# Shaping a minibinder against an ImmA/IrrE family metallo-endopeptidase

The target, from Lachnospiraceae and possibly one domain of the protein: MFYLTDYEMLLDSADSQDVTVDETSHFCGTQIKGLYLDNHIALSKDLRSDTQKRCILAEELGHYHTTVGDIIDQSSDSNRKQELRARLWSYNKLIGLHGIISCHKAHYTTSYEMADYLGVTEEFLQEALQCYRSKYGICVQYDNYVIYFDPIVVLELI

The starting binder, a helical design of 89 residues: DELRVKQLIVPYRRIMRLLNEDIEEYEEELEEAKEDGDSSEEEIEEIKELLKQVRQFMKDLFKIFVSLVKKYTGNEDFDADDFRKLLNQ

The predicted pose of the binder on its target:
């Protein structure tokens, strides 16, 4: 059987939801890296790593899920709220509080080590941590751990 | 179907916001290049070409979304002005 990379597993997840993904799109003139529209996700051909592709794909899947997929909101929302919901979806998909705890258990403490372990870019990780700090405050308890977000520190309660 | 129209309007607005950000960035770069004596005429022309490409992309996207709204509502009389009115709601 084939071994799937983290990115390929996310591609399979999109396919299972009837979302098509095109990795070869030309966004000439623009700085757009990915788009979601009408059950299609287009990723820029200029994305350089599977890690970068994975982050962009998760972000576009977040837009799918918060617009068309599992979460349908009929109330009027600002563009900023919709963008936040989509981003939060992607952060929880690729990282989550459980992901941060997994980094601690594996003894990865720097931003670089954590991002590499989680299979995300450092930029994606930092955006996620800022989002979690805004959502949960300075710290949050998850199981027998307390997670501090700025600076990122995990403490185990015994 | 109000839900399907909303499902088209939300991504349209997001994409247009991203494209407008690109335009603003390129316009700023163009002004800086014109004021800076170190920028070549080739660099200035390259920025102008990028602006042209982004603006053309916006025009093409607008037409695509008008067609999508026609398709999903079944309203063959739906046109560009109808779409503009919809966006201003």
């Amino acid at each position: 059987m084939f071994y799937l990379t983290d990115y390929e597993m996310l591609l399979d997840s999109a396919d299972s939801q009837d979302v098509t993904v095109d990795e070869t799109s030309h966004f000439c003139g623009t700085q757009i890296k990915g788009l979601y529209l009408d059950n299609h996700i287009a990723l820029s051909k200029d994305l350089r790593s599977d890690t970068q592709k994975r982050c962009i794909l998760a972000e576009e899947l977040g837009h799918y899920h918060t617009t068309v997929g599992d979460i349908i909101d009929q109330s009027s929302d600002s563009n900023r709220k919709q963008e936040l919901r989509a981003r939060l979806w992607s952060y929880n998909k690729l990282i989550g509080l459980h992901g941060i705890i997994s980094c601690h258990k594996a003894h990865y403490t720097t931003s670089y080590e954590m991002a590499d372990y989680l299979g995300v870019t450092e930029e994606f990780l930092q955006e996620a941590l800022q989002c979690y700090r805004s959502k949960y405050g300075i710290c949050v308890q998850y199981d027998n751990y307390v997670i501090y977000f700025d600076p990122i520190v995990v403490l185990e309660l015994i | 179907d109000e839900l399907r129209v909303k499902q088209l309007i939300v991504p349209y607005r997001r994409i247009m916001r991203l494209l407008n950000e690109d335009i603003e960035e390129y316009e700023e770069e163009l002004e800086e290049a014109k004021e800076d004596g170190d920028s070549s005429e080739e660099e200035i022309e390259e920025i102008k070409e990028l602006l042209k490409q982004v603006r053309q992309f916006m025009k093409d996207l607008f037409k695509i979304f008008v067609s999508l709204v026609k398709k999903y509502t079944g309203n063959e009389d739906f046109d560009a002005d109808d779409f503009r009115k919809l966006l201003n709601q």

The site on the target includes a loop from His26 to Ile32, a strand from Leu35 to Leu37 followed by Asp38 and Asn39, and helical residues such as Glu60, His63 and Glu83. The binder faces it with its first two helices. All structures and binding changes here are computed by a model, and none is measured.

Each round modifies the current lead, the best design so far, and is compared with it.

## The binder's loops and first helix

Q: Is predicted binding diminished when binder serine 39 is changed to alanine?

A: No, it is about the same. This loop position makes no lasting contact with the target as either residue, so the lost hydroxyl has no partner there to miss. The starting design remains the current lead.

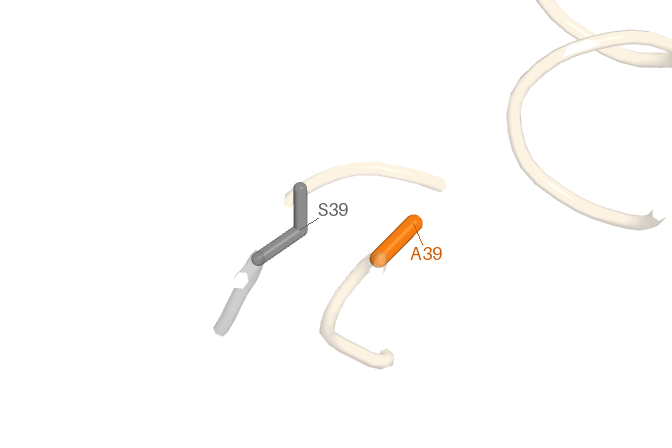
Serine 39 to alanine, with the old side chain gray and the new one orange; target residues, blue in these close-ups, are too distant to appear here. Throughout, dashed lines are the polar contacts of just the one model drawn; the discussion ignores those that don't recur across predictions.

Q: Does tyrosine 26 to asparagine reduce the binder's predicted affinity?

A: Yes, it reduces it sharply. Tyr26, on the first helix, hydrogen-bonds to the backbone of target Gly29, and the variant has no reliable modelled pose. Asparagine can form hydrogen bonds too, but is probably too short to make this one. Tyr26 stays.

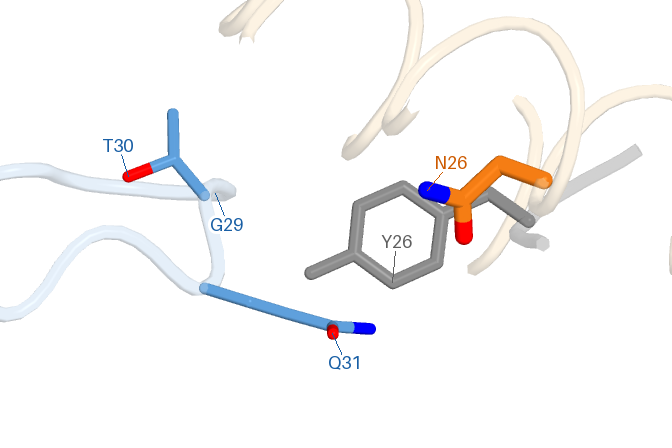
Tyrosine 26 to asparagine, beside target Gly29, Thr30 and Gln31.

Q: In which direction does lysine 6 to tryptophan push predicted binding?

A: Nowhere; it stays roughly put. Lys6, early in the first helix, only grazes target Gln74. The tryptophan ring rests against target Ile71, and binder Asp22 gains a hydrogen bond to target Gln31. These additions bring no clear benefit, and the substitution is not kept.

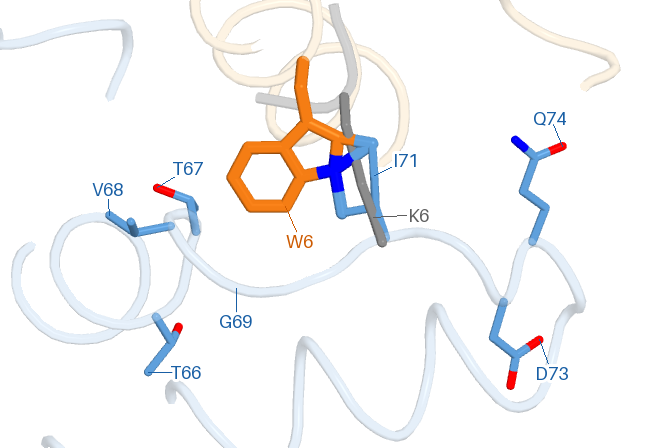
Lysine 6 to tryptophan, with target residues including Thr67, Ile71 and Gln74.

Q: In predicted binding, is lysine 6 to aspartate an improvement or a regression?

A: A regression, and the model cannot place the variant with confidence. Since tryptophan is tolerated, losing the positive charge is unlikely to be the whole cause. A short, negative side chain may be unwelcome near target Asp73 and the nonpolar Ile71. Lys6 stays.

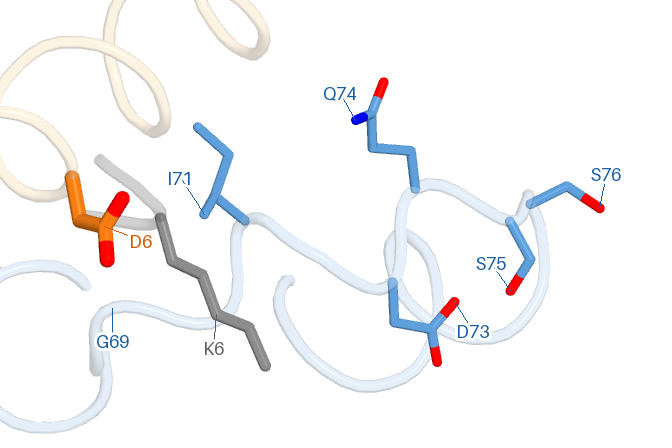
Lysine 6 to aspartate, near target Ile71, Asp73 and Gln74.

Q: Is predicted binding diminished by arginine 4 to lysine together with glutamate 76 to proline?

A: No, it is essentially undiminished. On the first helix, Lys4 forms a salt bridge with target Asp38, where Arg4 has no steady partner. Loop position 76 stays out of contact, while binder Leu50 loses its packing against target Gly29. With no net gain, neither substitution is carried forward.

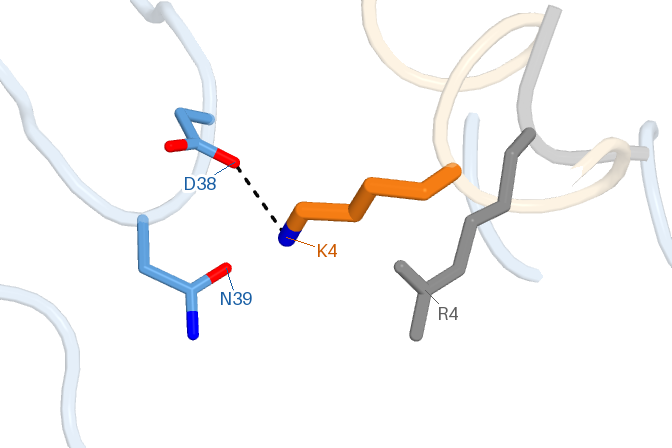
Arginine 4 to lysine, beside target Asp38 and Asn39.

## Around the target's Gly29

Q: Does tyrosine 26 to leucine reduce the binder's predicted affinity?

A: Yes, by a wide margin, leaving no trustworthy pose. Leucine is hydrophobic but cannot replace the hydrogen bond to the backbone of target Gly29. Taken with the asparagine result, this suggests that the position needs tyrosine's reach, its ring, its hydroxyl or some combination. The current lead stands.

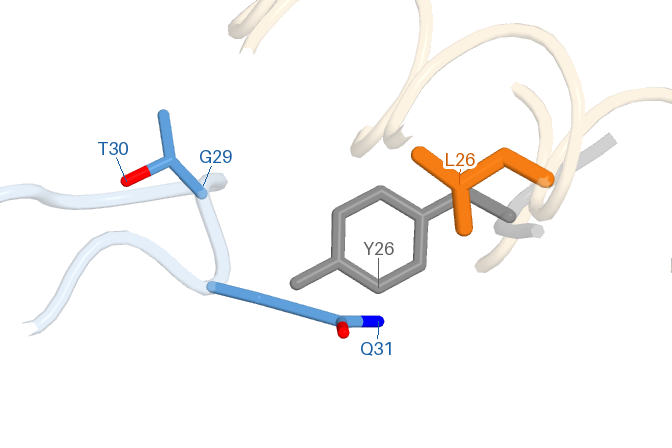
Tyrosine 26 to leucine, facing target Gly29, Thr30 and Gln31.

Q: In which direction does tyrosine 26 to leucine, paired with leucine 50 to lysine, push predicted binding?

A: Steeply downward. Leu50, on the second helix, lies against target Gly29, so both substitutions alter contacts with the same residue, and the pose becomes uncertain. Leu26 alone already causes a large drop. Lys50 does not rescue it, but its own effect is unknown. Both are discarded.

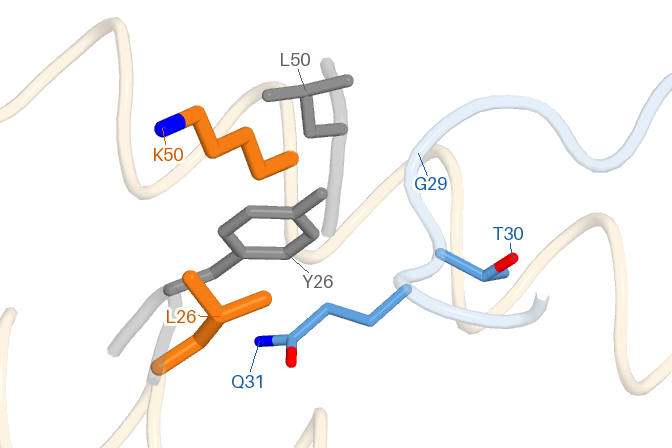
Tyrosine 26 to leucine and leucine 50 to lysine, around target Gly29, Thr30 and Gln31.

Q: Is glutamine 53 to histidine a predicted improvement or regression over the current lead?

A: A regression. From the second helix, Gln53 both touches target Gly29 and hydrogen-bonds to its backbone. The histidine variant yields no dependable pose, perhaps because a rigid ring cannot position its polar atoms as a flexible chain can. Gln53 is retained.

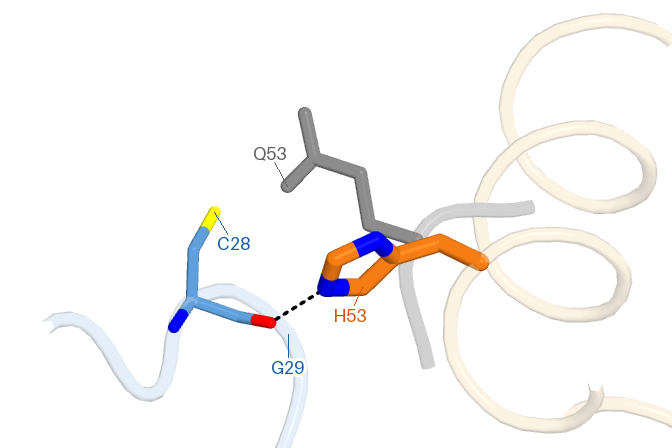
Glutamine 53 to histidine, next to target Cys28 and Gly29.

## The target's strand and its surroundings

Q: Is predicted binding diminished in the variant combining arginine 14 to histidine with phenylalanine 65 to leucine?

A: Yes, diminished. Arg14, on the first helix, forms salt bridges with target Glu60 and Glu83, and both packs against and hydrogen-bonds to target His63. Phe65, on the second, covers target Leu37. Histidine is shorter than arginine and mostly uncharged, and leucine is smaller than phenylalanine, so either could explain the loss of a well-defined pose. Neither is kept.

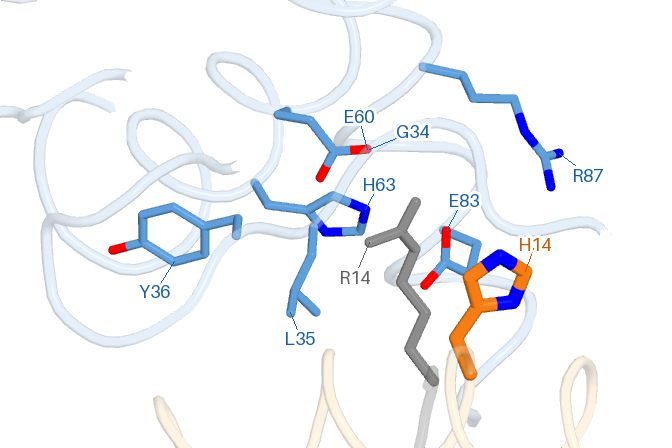
Arginine 14 to histidine, among target residues including Tyr36, Glu60, His63 and Glu83.

Q: Does arginine 4 to lysine, together with proline 11 to serine, reduce the binder's predicted affinity?

A: No, it raises it greatly, and this variant becomes the current lead. Lys4 forms a salt bridge with target Asp38 and a hydrogen bond to target Asn39. Pro11 sits against target Leu37, whereas Ser11 only brushes Tyr36 and Leu37. Binder Arg14 gains a hydrogen bond to the backbone of target Tyr36 but gives up its bridge to Glu83. Binder Val10 and Leu18 lose their packing on target Thr67 and Ile32, respectively.

Proline lacks the backbone hydrogen that a regular helix uses, so replacing it may let the first helix settle differently. Lys4 brings no gain in its earlier pairing, but neither substitution is tested alone, so the credit belongs to the pair.

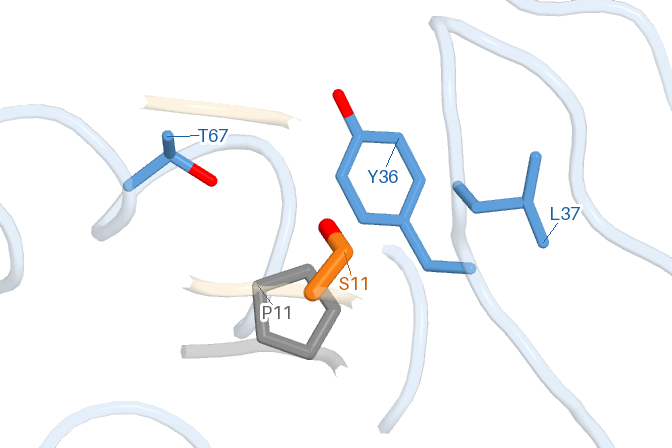
Proline 11 to serine, near target Tyr36, Leu37 and Thr67.

Q: In which direction does leucine 19 to asparagine push predicted binding?

A: Far downward. Leu19, on the first helix, nestles against target Thr30 and Ile32, and with asparagine the model finds no convincing arrangement. The two residues are similar in size, which suggests that a polar amide is a poor match for this largely nonpolar patch. Leu19 stays.

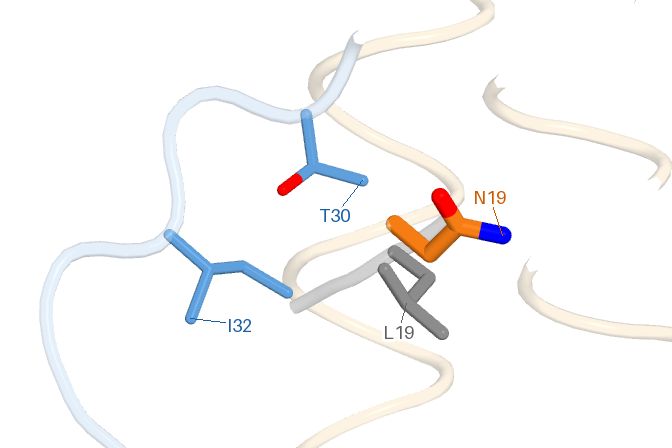
Leucine 19 to asparagine, against target Thr30 and Ile32.

Q: Is changing the binder's aspartate 38 to glutamate a predicted improvement or regression?

A: Neither; it performs on par. The substitution preserves the charge, and this loop position has no persistent target contact before or after. The current lead is unchanged.

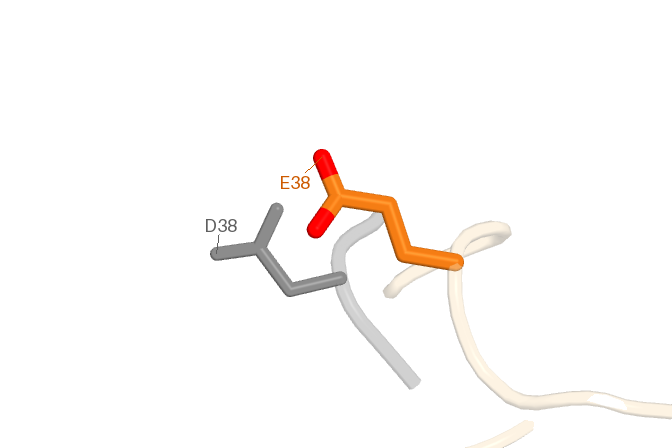
Aspartate 38 to glutamate in the binder, with no target residue near enough to draw.

Q: Is predicted binding diminished in the arginine 14 to serine variant?

A: Yes, severely, and its placement is unresolved. In the current lead, Arg14 hydrogen-bonds to the target's Tyr36 backbone and to His63, against which it also packs. Serine offers neither the length for these contacts nor a positive charge to complement the acidic residues nearby. This single substitution isolates the importance of Arg14, which stays.

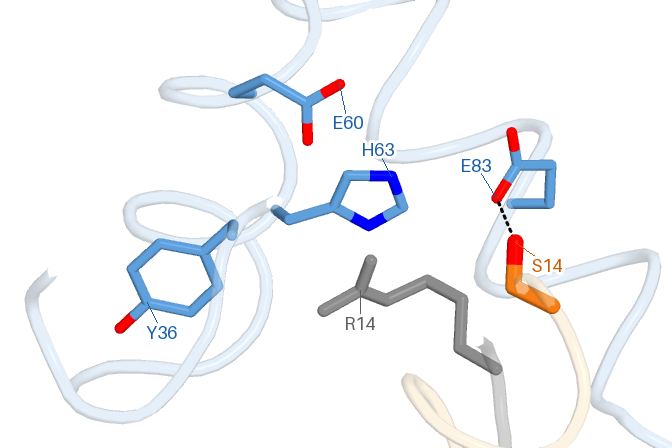
Arginine 14 to serine, with target Tyr36, Glu60, His63 and Glu83.

## The target's 26–32 loop and the binder's helical bundle

Q: Do serine 40 to aspartate and glutamine 53 to glutamate together reduce the binder's predicted affinity?

A: No, they leave it about as is. Loop position 40 remains out of contact. Glu53 loses the packing that Gln53 makes on target Cys28 and Gly29, yet preserves a hydrogen bond to the Gly29 backbone. Glutamate shares glutamine's length and flexibility, which may be why it is tolerated where histidine is not. The pair is not adopted.

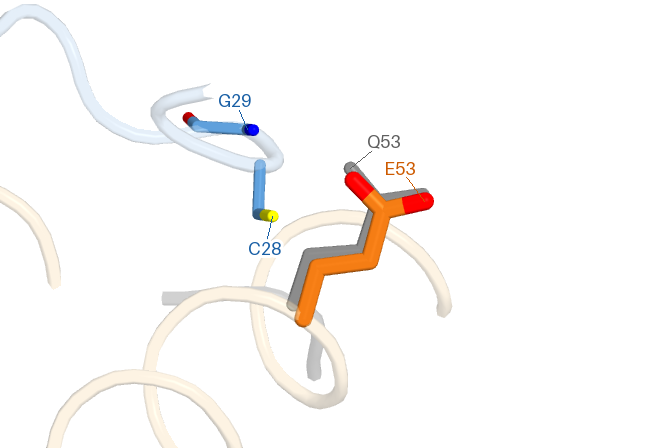
Glutamine 53 to glutamate, beside target Cys28 and Gly29.

Q: In which direction do glutamine 53 to histidine and tyrosine 72 to leucine push predicted binding?

A: Strongly downward, with no credible pose. Gln53 contacts target Cys28 and Gly29, while Tyr72, also on the second helix, leans on target Asp38 and hydrogen-bonds to it. Leucine's side chain cannot make that bond. His53 alone is unfavorable in the starting design, so Leu72 may add to the loss, but its share is not isolated. Both are dropped.

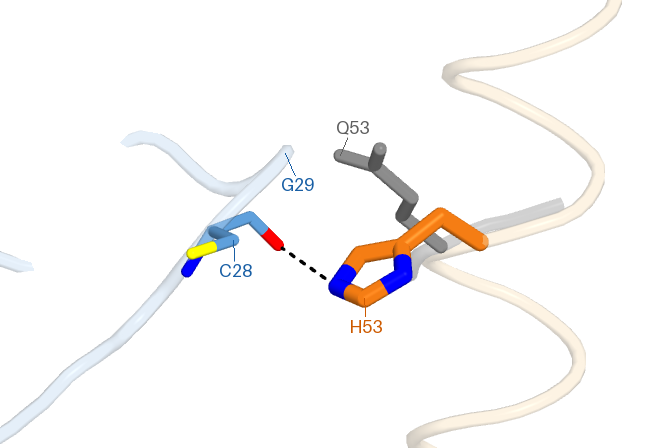
Glutamine 53 to histidine, shown with target Cys28 and Gly29.

Q: In predicted binding, is leucine 19 to phenylalanine an improvement or a regression?

A: A regression, although Phe19 still packs against target Thr30 and Ile32. Elsewhere, binder Leu3 and Val10 gain contact with target Ile71 and Thr67, respectively, and Arg14 regains its bridge to target Glu83. However, binder Arg14 and Gln53 lose their hydrogen bonds to the target backbone, and Asp22 stops packing on target Gln31. The larger ring appears to shift the binder into a less favorable fit. Leu19 is retained.

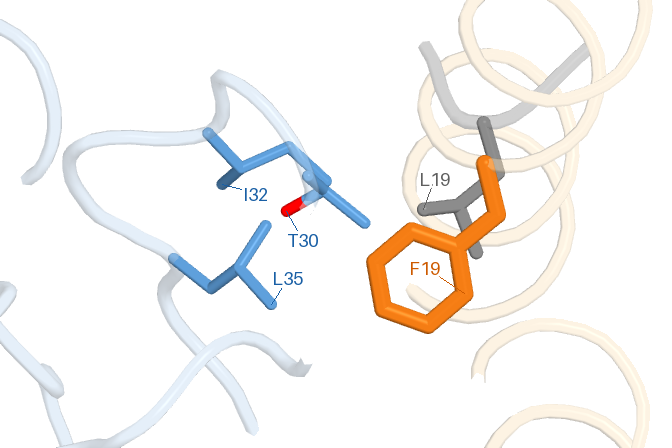
Leucine 19 to phenylalanine, by target Thr30, Ile32 and Leu35.

Q: Is predicted binding diminished when binder phenylalanine 83 is changed to leucine?

A: No; it is enhanced, and the variant becomes the current lead. Position 83, on the third helix, has no steady target contact in either form. Binder Leu68 now packs against target Leu37, while Arg14 loses its hydrogen bond to the target's Tyr36 backbone. A smaller side chain may let the binder's helices repack, but the contacts do not establish the cause.

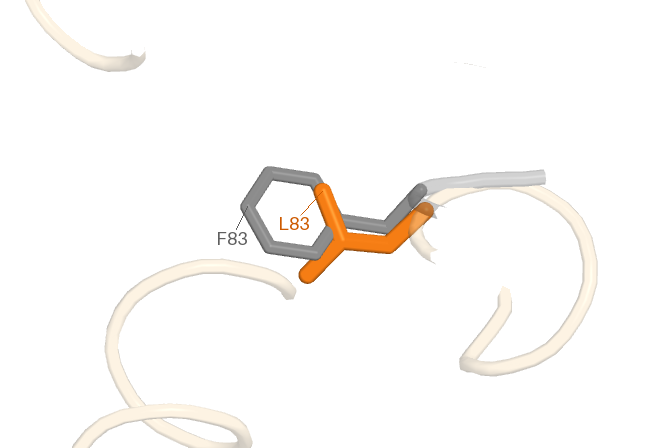
Phenylalanine 83 to leucine, with no target residue close enough to show.

## The whole interface

The best design carries arginine 4 to lysine, proline 11 to serine and phenylalanine 83 to leucine. It is predicted to bind far better than the starting design, with a confidently modelled interface.

Final sequence: DELKVKQLIVSYRRIMRLLNEDIEEYEEELEEAKEDGDSSEEEIEEIKELLKQVRQFMKDLFKIFVSLVKKYTGNEDFDADDLRKLLNQ

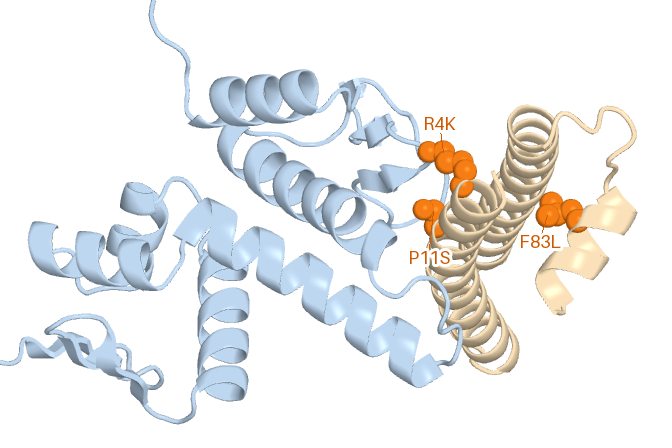
The final complex, with the target pale blue, the binder pale orange and the side chains that differ from the start as orange spheres.

The predictions favor three binder residues most clearly. Long, positive Arg14 reaches target Glu60 and His63; Leu19 gives a medium-sized nonpolar match to Thr30 and Ile32; and Tyr26 hydrogen-bonds to the Gly29 backbone. Binder position 53 also meets that backbone and appears to suit a flexible polar chain, either glutamine or glutamate.

Around target Asp38, the modelled interface uses binder Lys4 and Tyr72 as polar partners, with Leu68 covering target Leu37. Lys4 is favored together with Ser11 in place of the helical proline, and Leu83 seems to help indirectly.

The predictions argue against shortening binder Arg14, replacing Tyr26 with asparagine or leucine, making position 19 polar or bulkier, and placing histidine at 53 or aspartate at 6. The substitutions tried in the binder's loops make little apparent difference, and an added contact does not by itself mean better predicted binding.